Design review of a nanobody against a Psychrobacter VRR-NUC domain protein

The surface this nanobody covers on the Psychrobacter VRR-NUC domain-containing protein includes an exposed strand, the helices beside it, a glycine-rich loop and a partly hydrophobic loop near the C-terminus.

Target sequence: MPAKSEDDIQISIIKWAVLQKYKGRTLDYYIVHVPNGGYRKGREGAKLKRMGVQAGYPDLILDIPKGGYHGLRIELKKPKGSVTRDNQKQRIAALIDEGYYAEVCKGFQDTTQTIKRYMAGELLITDKQGEYCD

Starting nanobody: QVQLQESGGGSVQAGGSLRLSCVASGSTFKILNMDWYRQAPGKQRELVAGINLRGGAFYGDFVKGRFTISRDNAKNTVYLQMDSLKPEDTAVYYCAARQLDEDYHAEVYWGHGTQVTVSS

Predicted starting complex, target first:
Amino acid sequence: MPAKSEDDIQISIIKWAVLQKYKGRTLDYYIVHVPNGGYRKGREGAKLKRMGVQAGYPDLILDIPKGGYHGLRIELKKPKGSVTRDNQKQRIAALIDEGYYAEVCKGFQDTTQTIKRYMAGELLITDKQGEYCD
Amino acid sequence: QVQLQESGGGSVQAGGSLRLSCVASGSTFKILNMDWYRQAPGKQRELVAGINLRGGAFYGDFVKGRFTISRDNAKNTVYLQMDSLKPEDTAVYYCAARQLDEDYHAEVYWGHGTQVTVSS
């Protein structure tokens, strides 16, 4: 079976979020994708950098405070073969120090389960089972 | 990876108190949560209490104000103050931690457990 790209996994997460109710809306209303991963195009890339695009910033922002955290930040990766870059690690560590919940999530199931635990406000610990893909 | 060691278990009469401790050692970088679970013979392991980096605490429904979790980040230690103990609180109590691994993915680590016995 062909492996899903990070973009395909992101789209699937948003489709899932549209089905999750929260305060008279759906959860996707509070989730923002950070478009840091596009191809650089000469002058366009330089302009985006001057406008404040930050390399290594997590791909997903959830702007609902829960469990004492200011919000959720997720660096999305494919389930297998992905590597977290140093600038991504530095950004995650800094966000945690500033009171956000931040981590790398690998694949659709890992990500949606993390969002569910975060929204419950408890971040419940589950058995280590590895990742599951459809 | 982190290693977790529980202590403070023992025997107590109903209505009594115990204070459990869990010390994290080894690689203690970015421990996001430290939780207590318990398991009585023949029963499933259940959440007792948890505490996150921000000091946000959460409790299993059965606790109903009898237990208090707290965290000392300088010592990498979490405490469970257990008051008004009942015989049904008899169980092995396990410490667990959610910690970022080398790829900054969160993983779960378990301690070995400490026995709490509450007699009538």

All structures and outcomes here are model predictions, untested by experiment. Numbering is sequential along each chain and follows no antibody scheme.

At the start, the binder's CDR3 runs along the target strand around Val104, CDR2 meets the target's Gly67–Tyr69 loop, and several binder side chains gather around target Ile125. Each mutant is made from, and compared with, the best design so far, the incumbent.

Once Ala96→Ile in CDR3 is considered, binding is expected to decrease relative to the incumbent. Alanine rests against target Ile125, whereas isoleucine finds no steady contact, and binder Asp103 loses its salt bridge to target Lys106. The branched side chain probably needs more room than it has, and alanine stays.

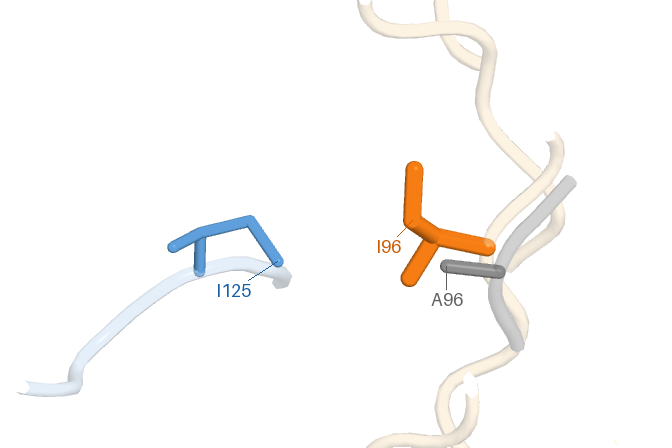
Ala96→Ile beside target Ile125, with the old side chain gray, the new one orange and target residues blue. Throughout, dashed lines are the polar contacts of just the one model drawn; only those that persist from model to model count as bonds in the text.

The way I see it, Arg98→Lys in CDR3 is a predicted loss for binding. Arginine sits near the like charge of target Arg117, but lysine is also positive and only grazes target Tyr101, Glu103 and Leu124. The salt bridge to target Lys106 disappears again, which may contribute. Arginine stays.

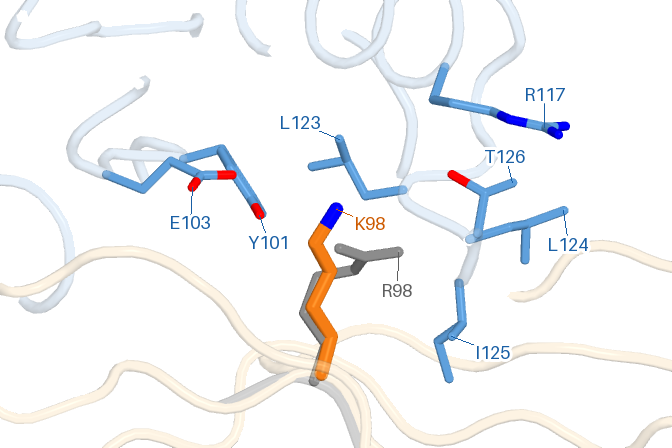
Arg98→Lys with target Tyr101, Glu103, Arg117 and Leu124.

The sequence containing Lys30→Phe in CDR1 and Asp103→Pro in CDR3 is predicted to bind far more loosely. In the incumbent, these positions form salt bridges to target Asp97 and Lys106, respectively, and the Asp103 backbone hydrogen-bonds to target Thr84. The mutant cannot be placed reliably and is dropped. Lost charges or proline's backbone restriction could be responsible.

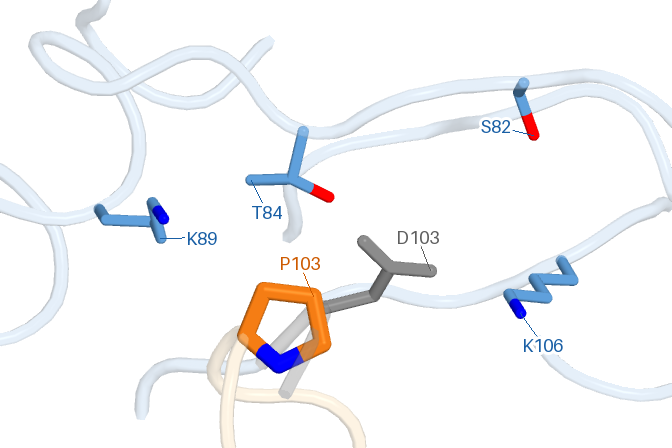
Asp103→Pro with target Ser82, Thr84, Lys89 and Lys106.

Asn52→Met in CDR2: likely a poorer binder than the incumbent, by prediction. Asparagine hydrogen-bonds to the backbone of target Gly67 and touches Tyr69. Methionine lies against target Gly68 and Tyr69 without that bond, suggesting that this exposed backbone prefers a polar partner. Asparagine stays.

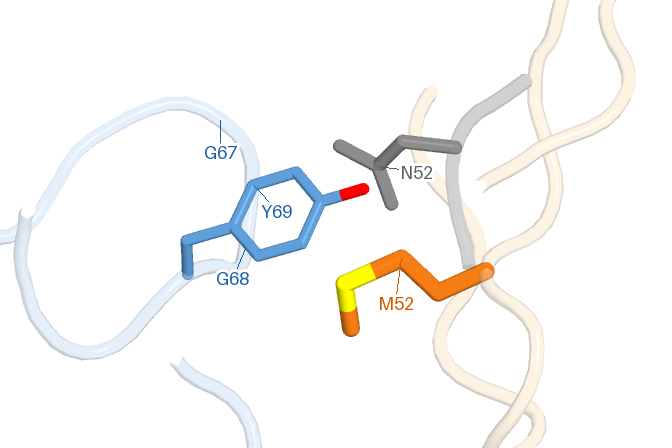
Asn52→Met with target Gly67, Gly68 and Tyr69.

Relative to the incumbent, Phe58→Met in CDR2 with Tyr104→Phe in CDR3 makes a better predicted binder. Position 58 moves from target Glu122 and Leu124 to Leu123. Binder Phe104 keeps the backbone pairing with target Val104 and the contacts with Lys89 and Ile92, adding Ala93 on the same helix. Binder Asn33 and Asn52 also gain hydrogen bonds to the target backbone at Glu122 and Gly121. Flexible methionine may let that loop settle closer, and a less polar ring may suit the helix, but neither change can be credited alone. Both are carried forward.

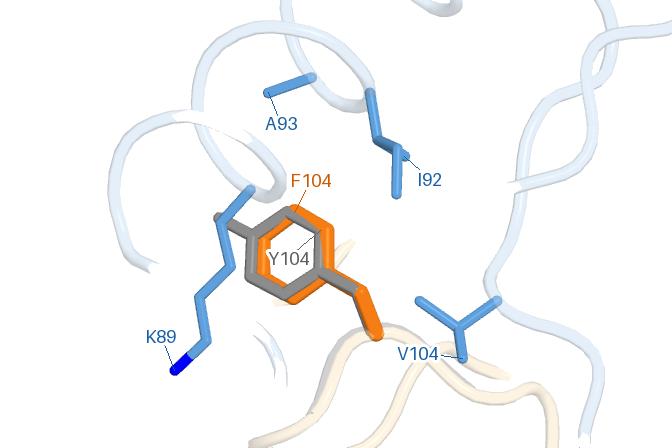
Tyr104→Phe with target Lys89, Ile92, Ala93 and Val104.

With Arg54→Asn in CDR2, binding is expected to fall sharply. Arginine hydrogen-bonds to the backbone of target Gly68 and lies across Gly68, Tyr69 and Gly99. Asparagine only brushes the glycines, and neighbouring binder Leu53 loses its backbone bond to target Tyr69. The long side chain seems to help seat CDR2, and it stays.

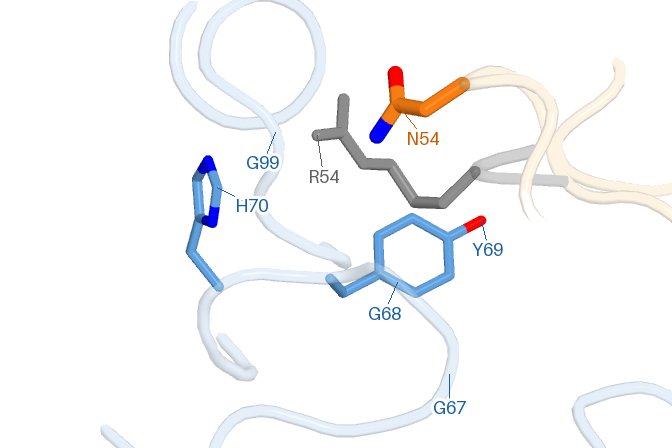
Arg54→Asn with the target's Gly67–His70 loop and Gly99.

I read Ala97→Arg with Asp103→Glu, both in CDR3, as a large predicted loss. Position 97 has no steady target contact before or after, while glutamate adds hydrogen bonds to target Thr84. These local contacts do not explain the result. Binder Asn33 and Asn52 lose their bonds to target Glu122 and Gly121, hinting at a wider shift. Neither change is kept.

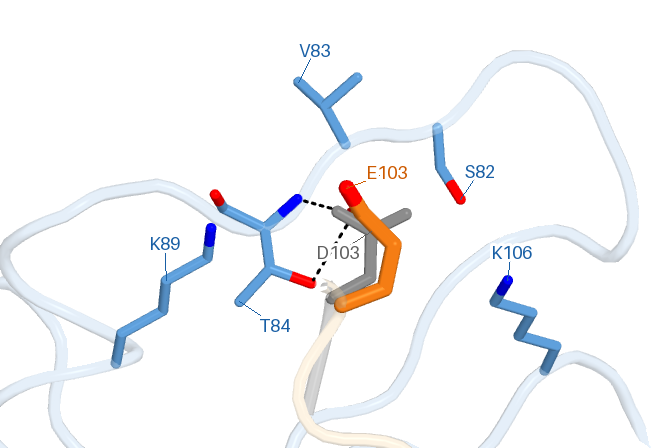
Asp103→Glu with target Ser82, Val83, Thr84, Lys89 and Lys106.

The mutant containing Leu100→Tyr and Phe104→Tyr in CDR3 is modelled as binding much more loosely. Leucine touches target Glu103, and its replacement also reaches Ile96 and hydrogen-bonds to the Ala102 backbone. Binder Tyr104 keeps the phenylalanine's contacts and likewise reaches target Ile96, while binder Asn33 loses its bond to target Glu122. Crowding or the cost of burying hydroxyls might outweigh the added contacts. The pair is dropped.

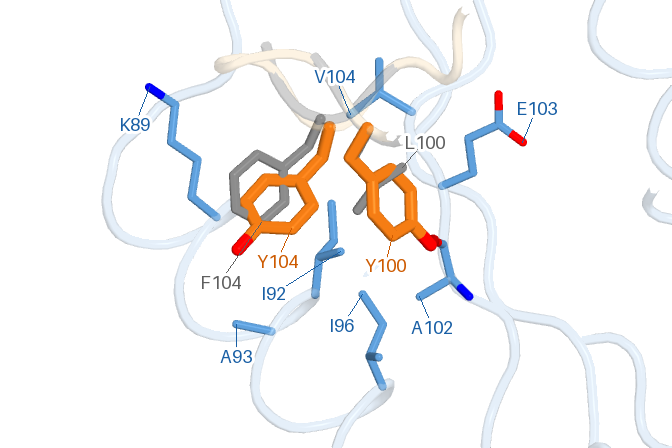
Leu100→Tyr and Phe104→Tyr with target Lys89, Ile92, Ile96, Ala102 and Glu103.

Leu32→Asn in CDR1 with Ala106→Gly in CDR3: expected to be about on par with the incumbent. Asparagine keeps the contact with target Tyr101 and adds a bond from its backbone to target Tyr69. Glycine preserves the backbone bond to target Glu103, which needs no side chain. Binder Arg98 loses a salt bridge to target Glu122, perhaps offsetting any gain. The incumbent stands.

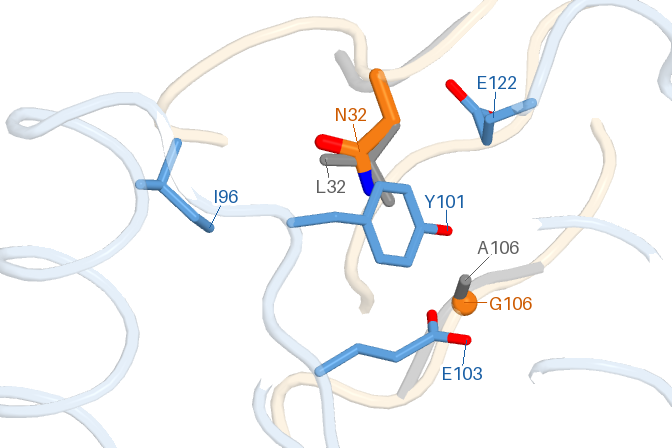
Leu32→Asn and Ala106→Gly with target Ile96, Tyr101, Glu103 and Glu122.

Against the incumbent, Leu32→Asn in CDR1 with Glu102→Thr in CDR3 makes a poorer predicted binder. Asparagine now hydrogen-bonds to target Tyr101, but position 102 loses its backbone bond to target Lys89, and binder Lys30 loses its salt bridge to target Asp97. The previous mutant casts suspicion on threonine, although neither change is tested alone. Both are dropped.

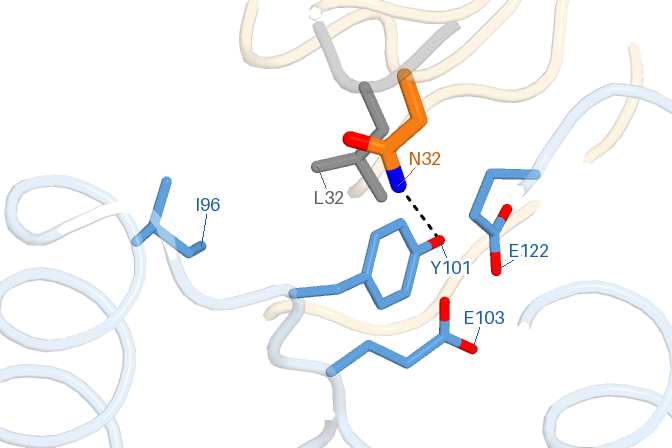
Leu32→Asn with target Ile96, Tyr101, Glu103 and Glu122.

Once Gly56→Phe is introduced in CDR2, binding is expected to increase. Glycine scarcely reaches target Gly67 and Leu123, whereas the ring lies against Gly67 and Gly68. Glycines leave their backbone exposed, plausibly offering a flat surface for an aromatic face. Binder Ala96 also regains contact with target Ile125. This mutant becomes the incumbent.

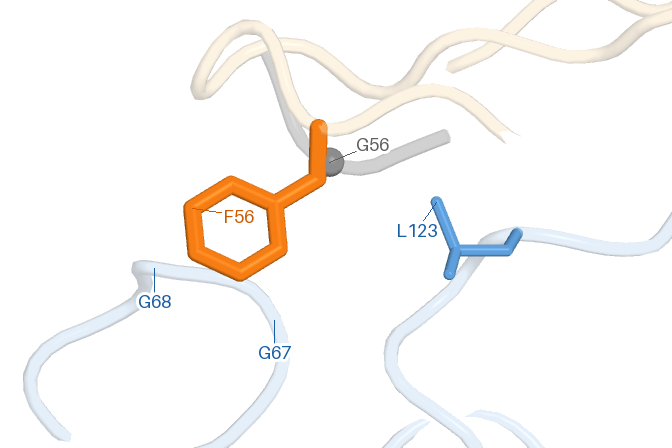
Gly56→Phe with target Gly67, Gly68 and Leu123.

As I see it, Arg54→Asn on this new background is a large predicted loss. Asparagine keeps the hydrogen bond to target Gly68 this time, but not arginine's close fit against Gly68 and Tyr69. Binder Leu53 again loses its backbone bond to target Tyr69. The Gly68 bond alone thus appears insufficient, and arginine stays.

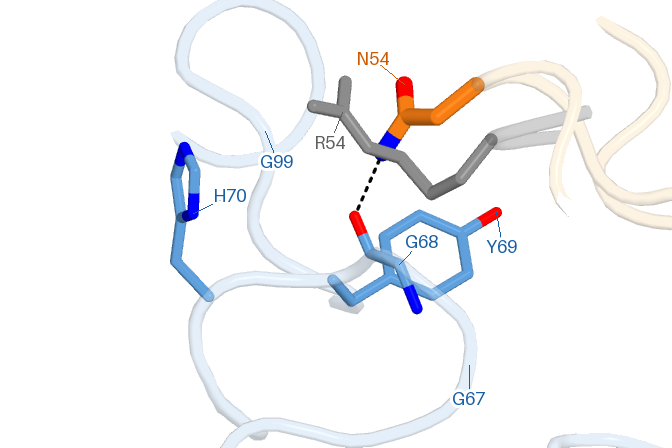
Arg54→Asn with target Gly67, Gly68, Tyr69, His70 and Gly99.

The sequence containing His105→Pro in CDR3 is predicted to bind far more weakly. Histidine leans on target Lys106 and hydrogen-bonds to Asp110, while the mutant yields no trustworthy binding arrangement. Proline removes that side-chain chemistry and probably distorts the backbone running along the target strand. Histidine stays.

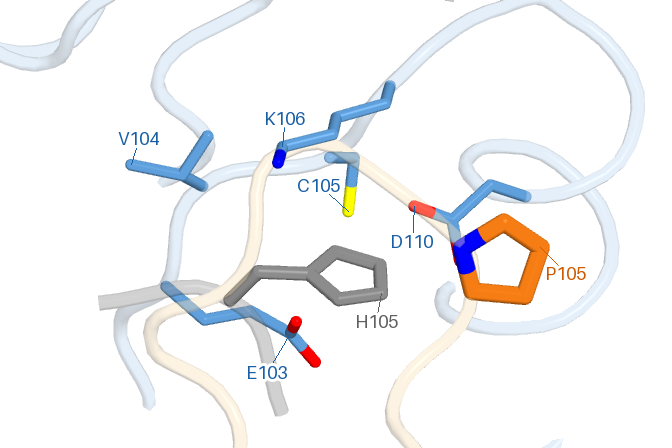
His105→Pro, laid onto the earlier design's pose, with target Glu103–Lys106 and Asp110.

Ala57→His in CDR2 with Phe104→Leu in CDR3: likely a poorer binder, as modelled. Position 57 only skims target Leu123 either way. Leucine keeps the pairing with target Val104 and the Lys89 and Ile92 contacts but loses Ala93, and binder Leu53 lets go of target Tyr69. Leucine may cover the helix less well than a ring, though histidine could share the blame. Neither is kept.

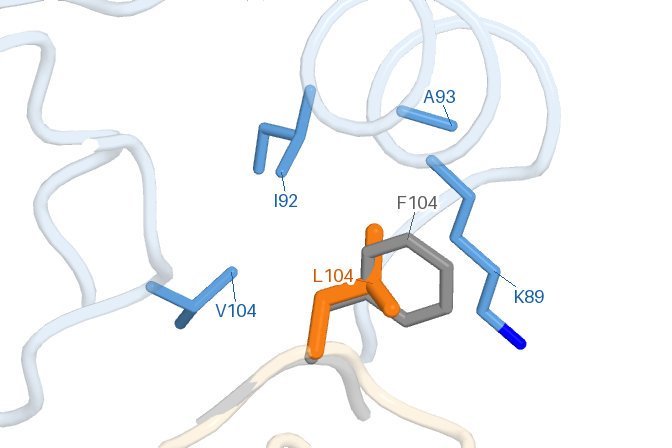
Phe104→Leu with target Lys89, Ile92, Ala93 and Val104.

Relative to the incumbent, Phe56→Tyr in CDR2 makes a roughly equivalent predicted binder. Both rings cover target Gly67 and Gly68, although binder Leu53 loses side-by-side contact with target Tyr69. The ring seems to be what matters, with little added by the hydroxyl. Phenylalanine stays.

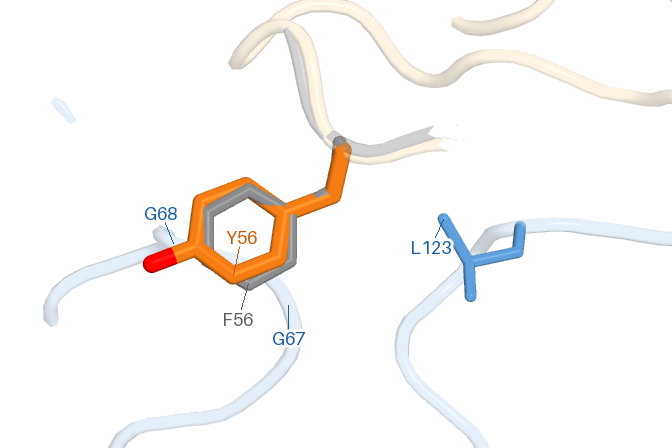
Phe56→Tyr with target Gly67, Gly68 and Leu123.

The best design overall carries Gly56→Phe, Phe58→Met and Tyr104→Phe. It is predicted to bind far better than the start, with a confidently modelled interface.

Final nanobody: QVQLQESGGGSVQAGGSLRLSCVASGSTFKILNMDWYRQAPGKQRELVAGINLRGFAMYGDFVKGRFTISRDNAKNTVYLQMDSLKPEDTAVYYCAARQLDEDFHAEVYWGHGTQVTVSS

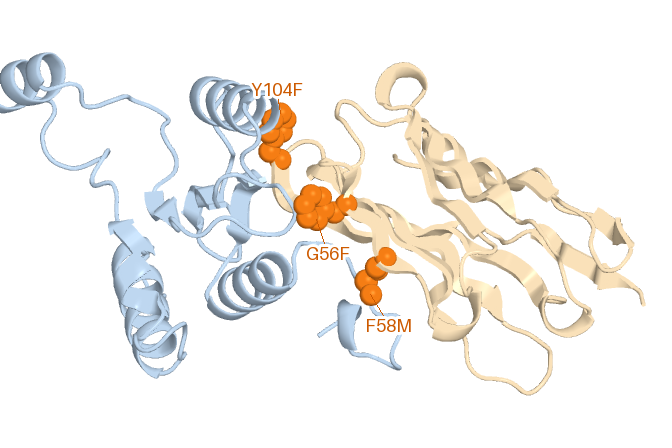
The final complex, with the target pale blue, the binder pale orange and the side chains that differ from the start as orange spheres.

Against the target's glycine-rich loop, the predictions favor a binder with hydrogen-bonding Asn52, long Arg54 and an aromatic ring at 56. They favor Met58 and Phe104 as a pair, the first against target Leu123 and Leu124, the second against the helix bearing Ile92 and Ala93. Binder Asn33, Asp35, Tyr37, Ala96, Arg98 and Val108 surround target Ile125, where alanine is preferred to isoleucine at 96 and arginine to lysine at 98.

Along the target strand, the predictions favor preserving the backbone bonds of binder residues 102–106, with Asp103 facing target Lys106 and His105 facing target Asp110. Binder Lys30 supplies a positive partner for target Asp97. They argue against proline in this CDR3 stretch, against shortening Arg54 and, less certainly because the changes come in pairs, against extra bulk at binder positions 97 and 100. Added contacts alone are a poor guide, since several mutants gain some, lose hydrogen bonds elsewhere and are predicted to bind less well.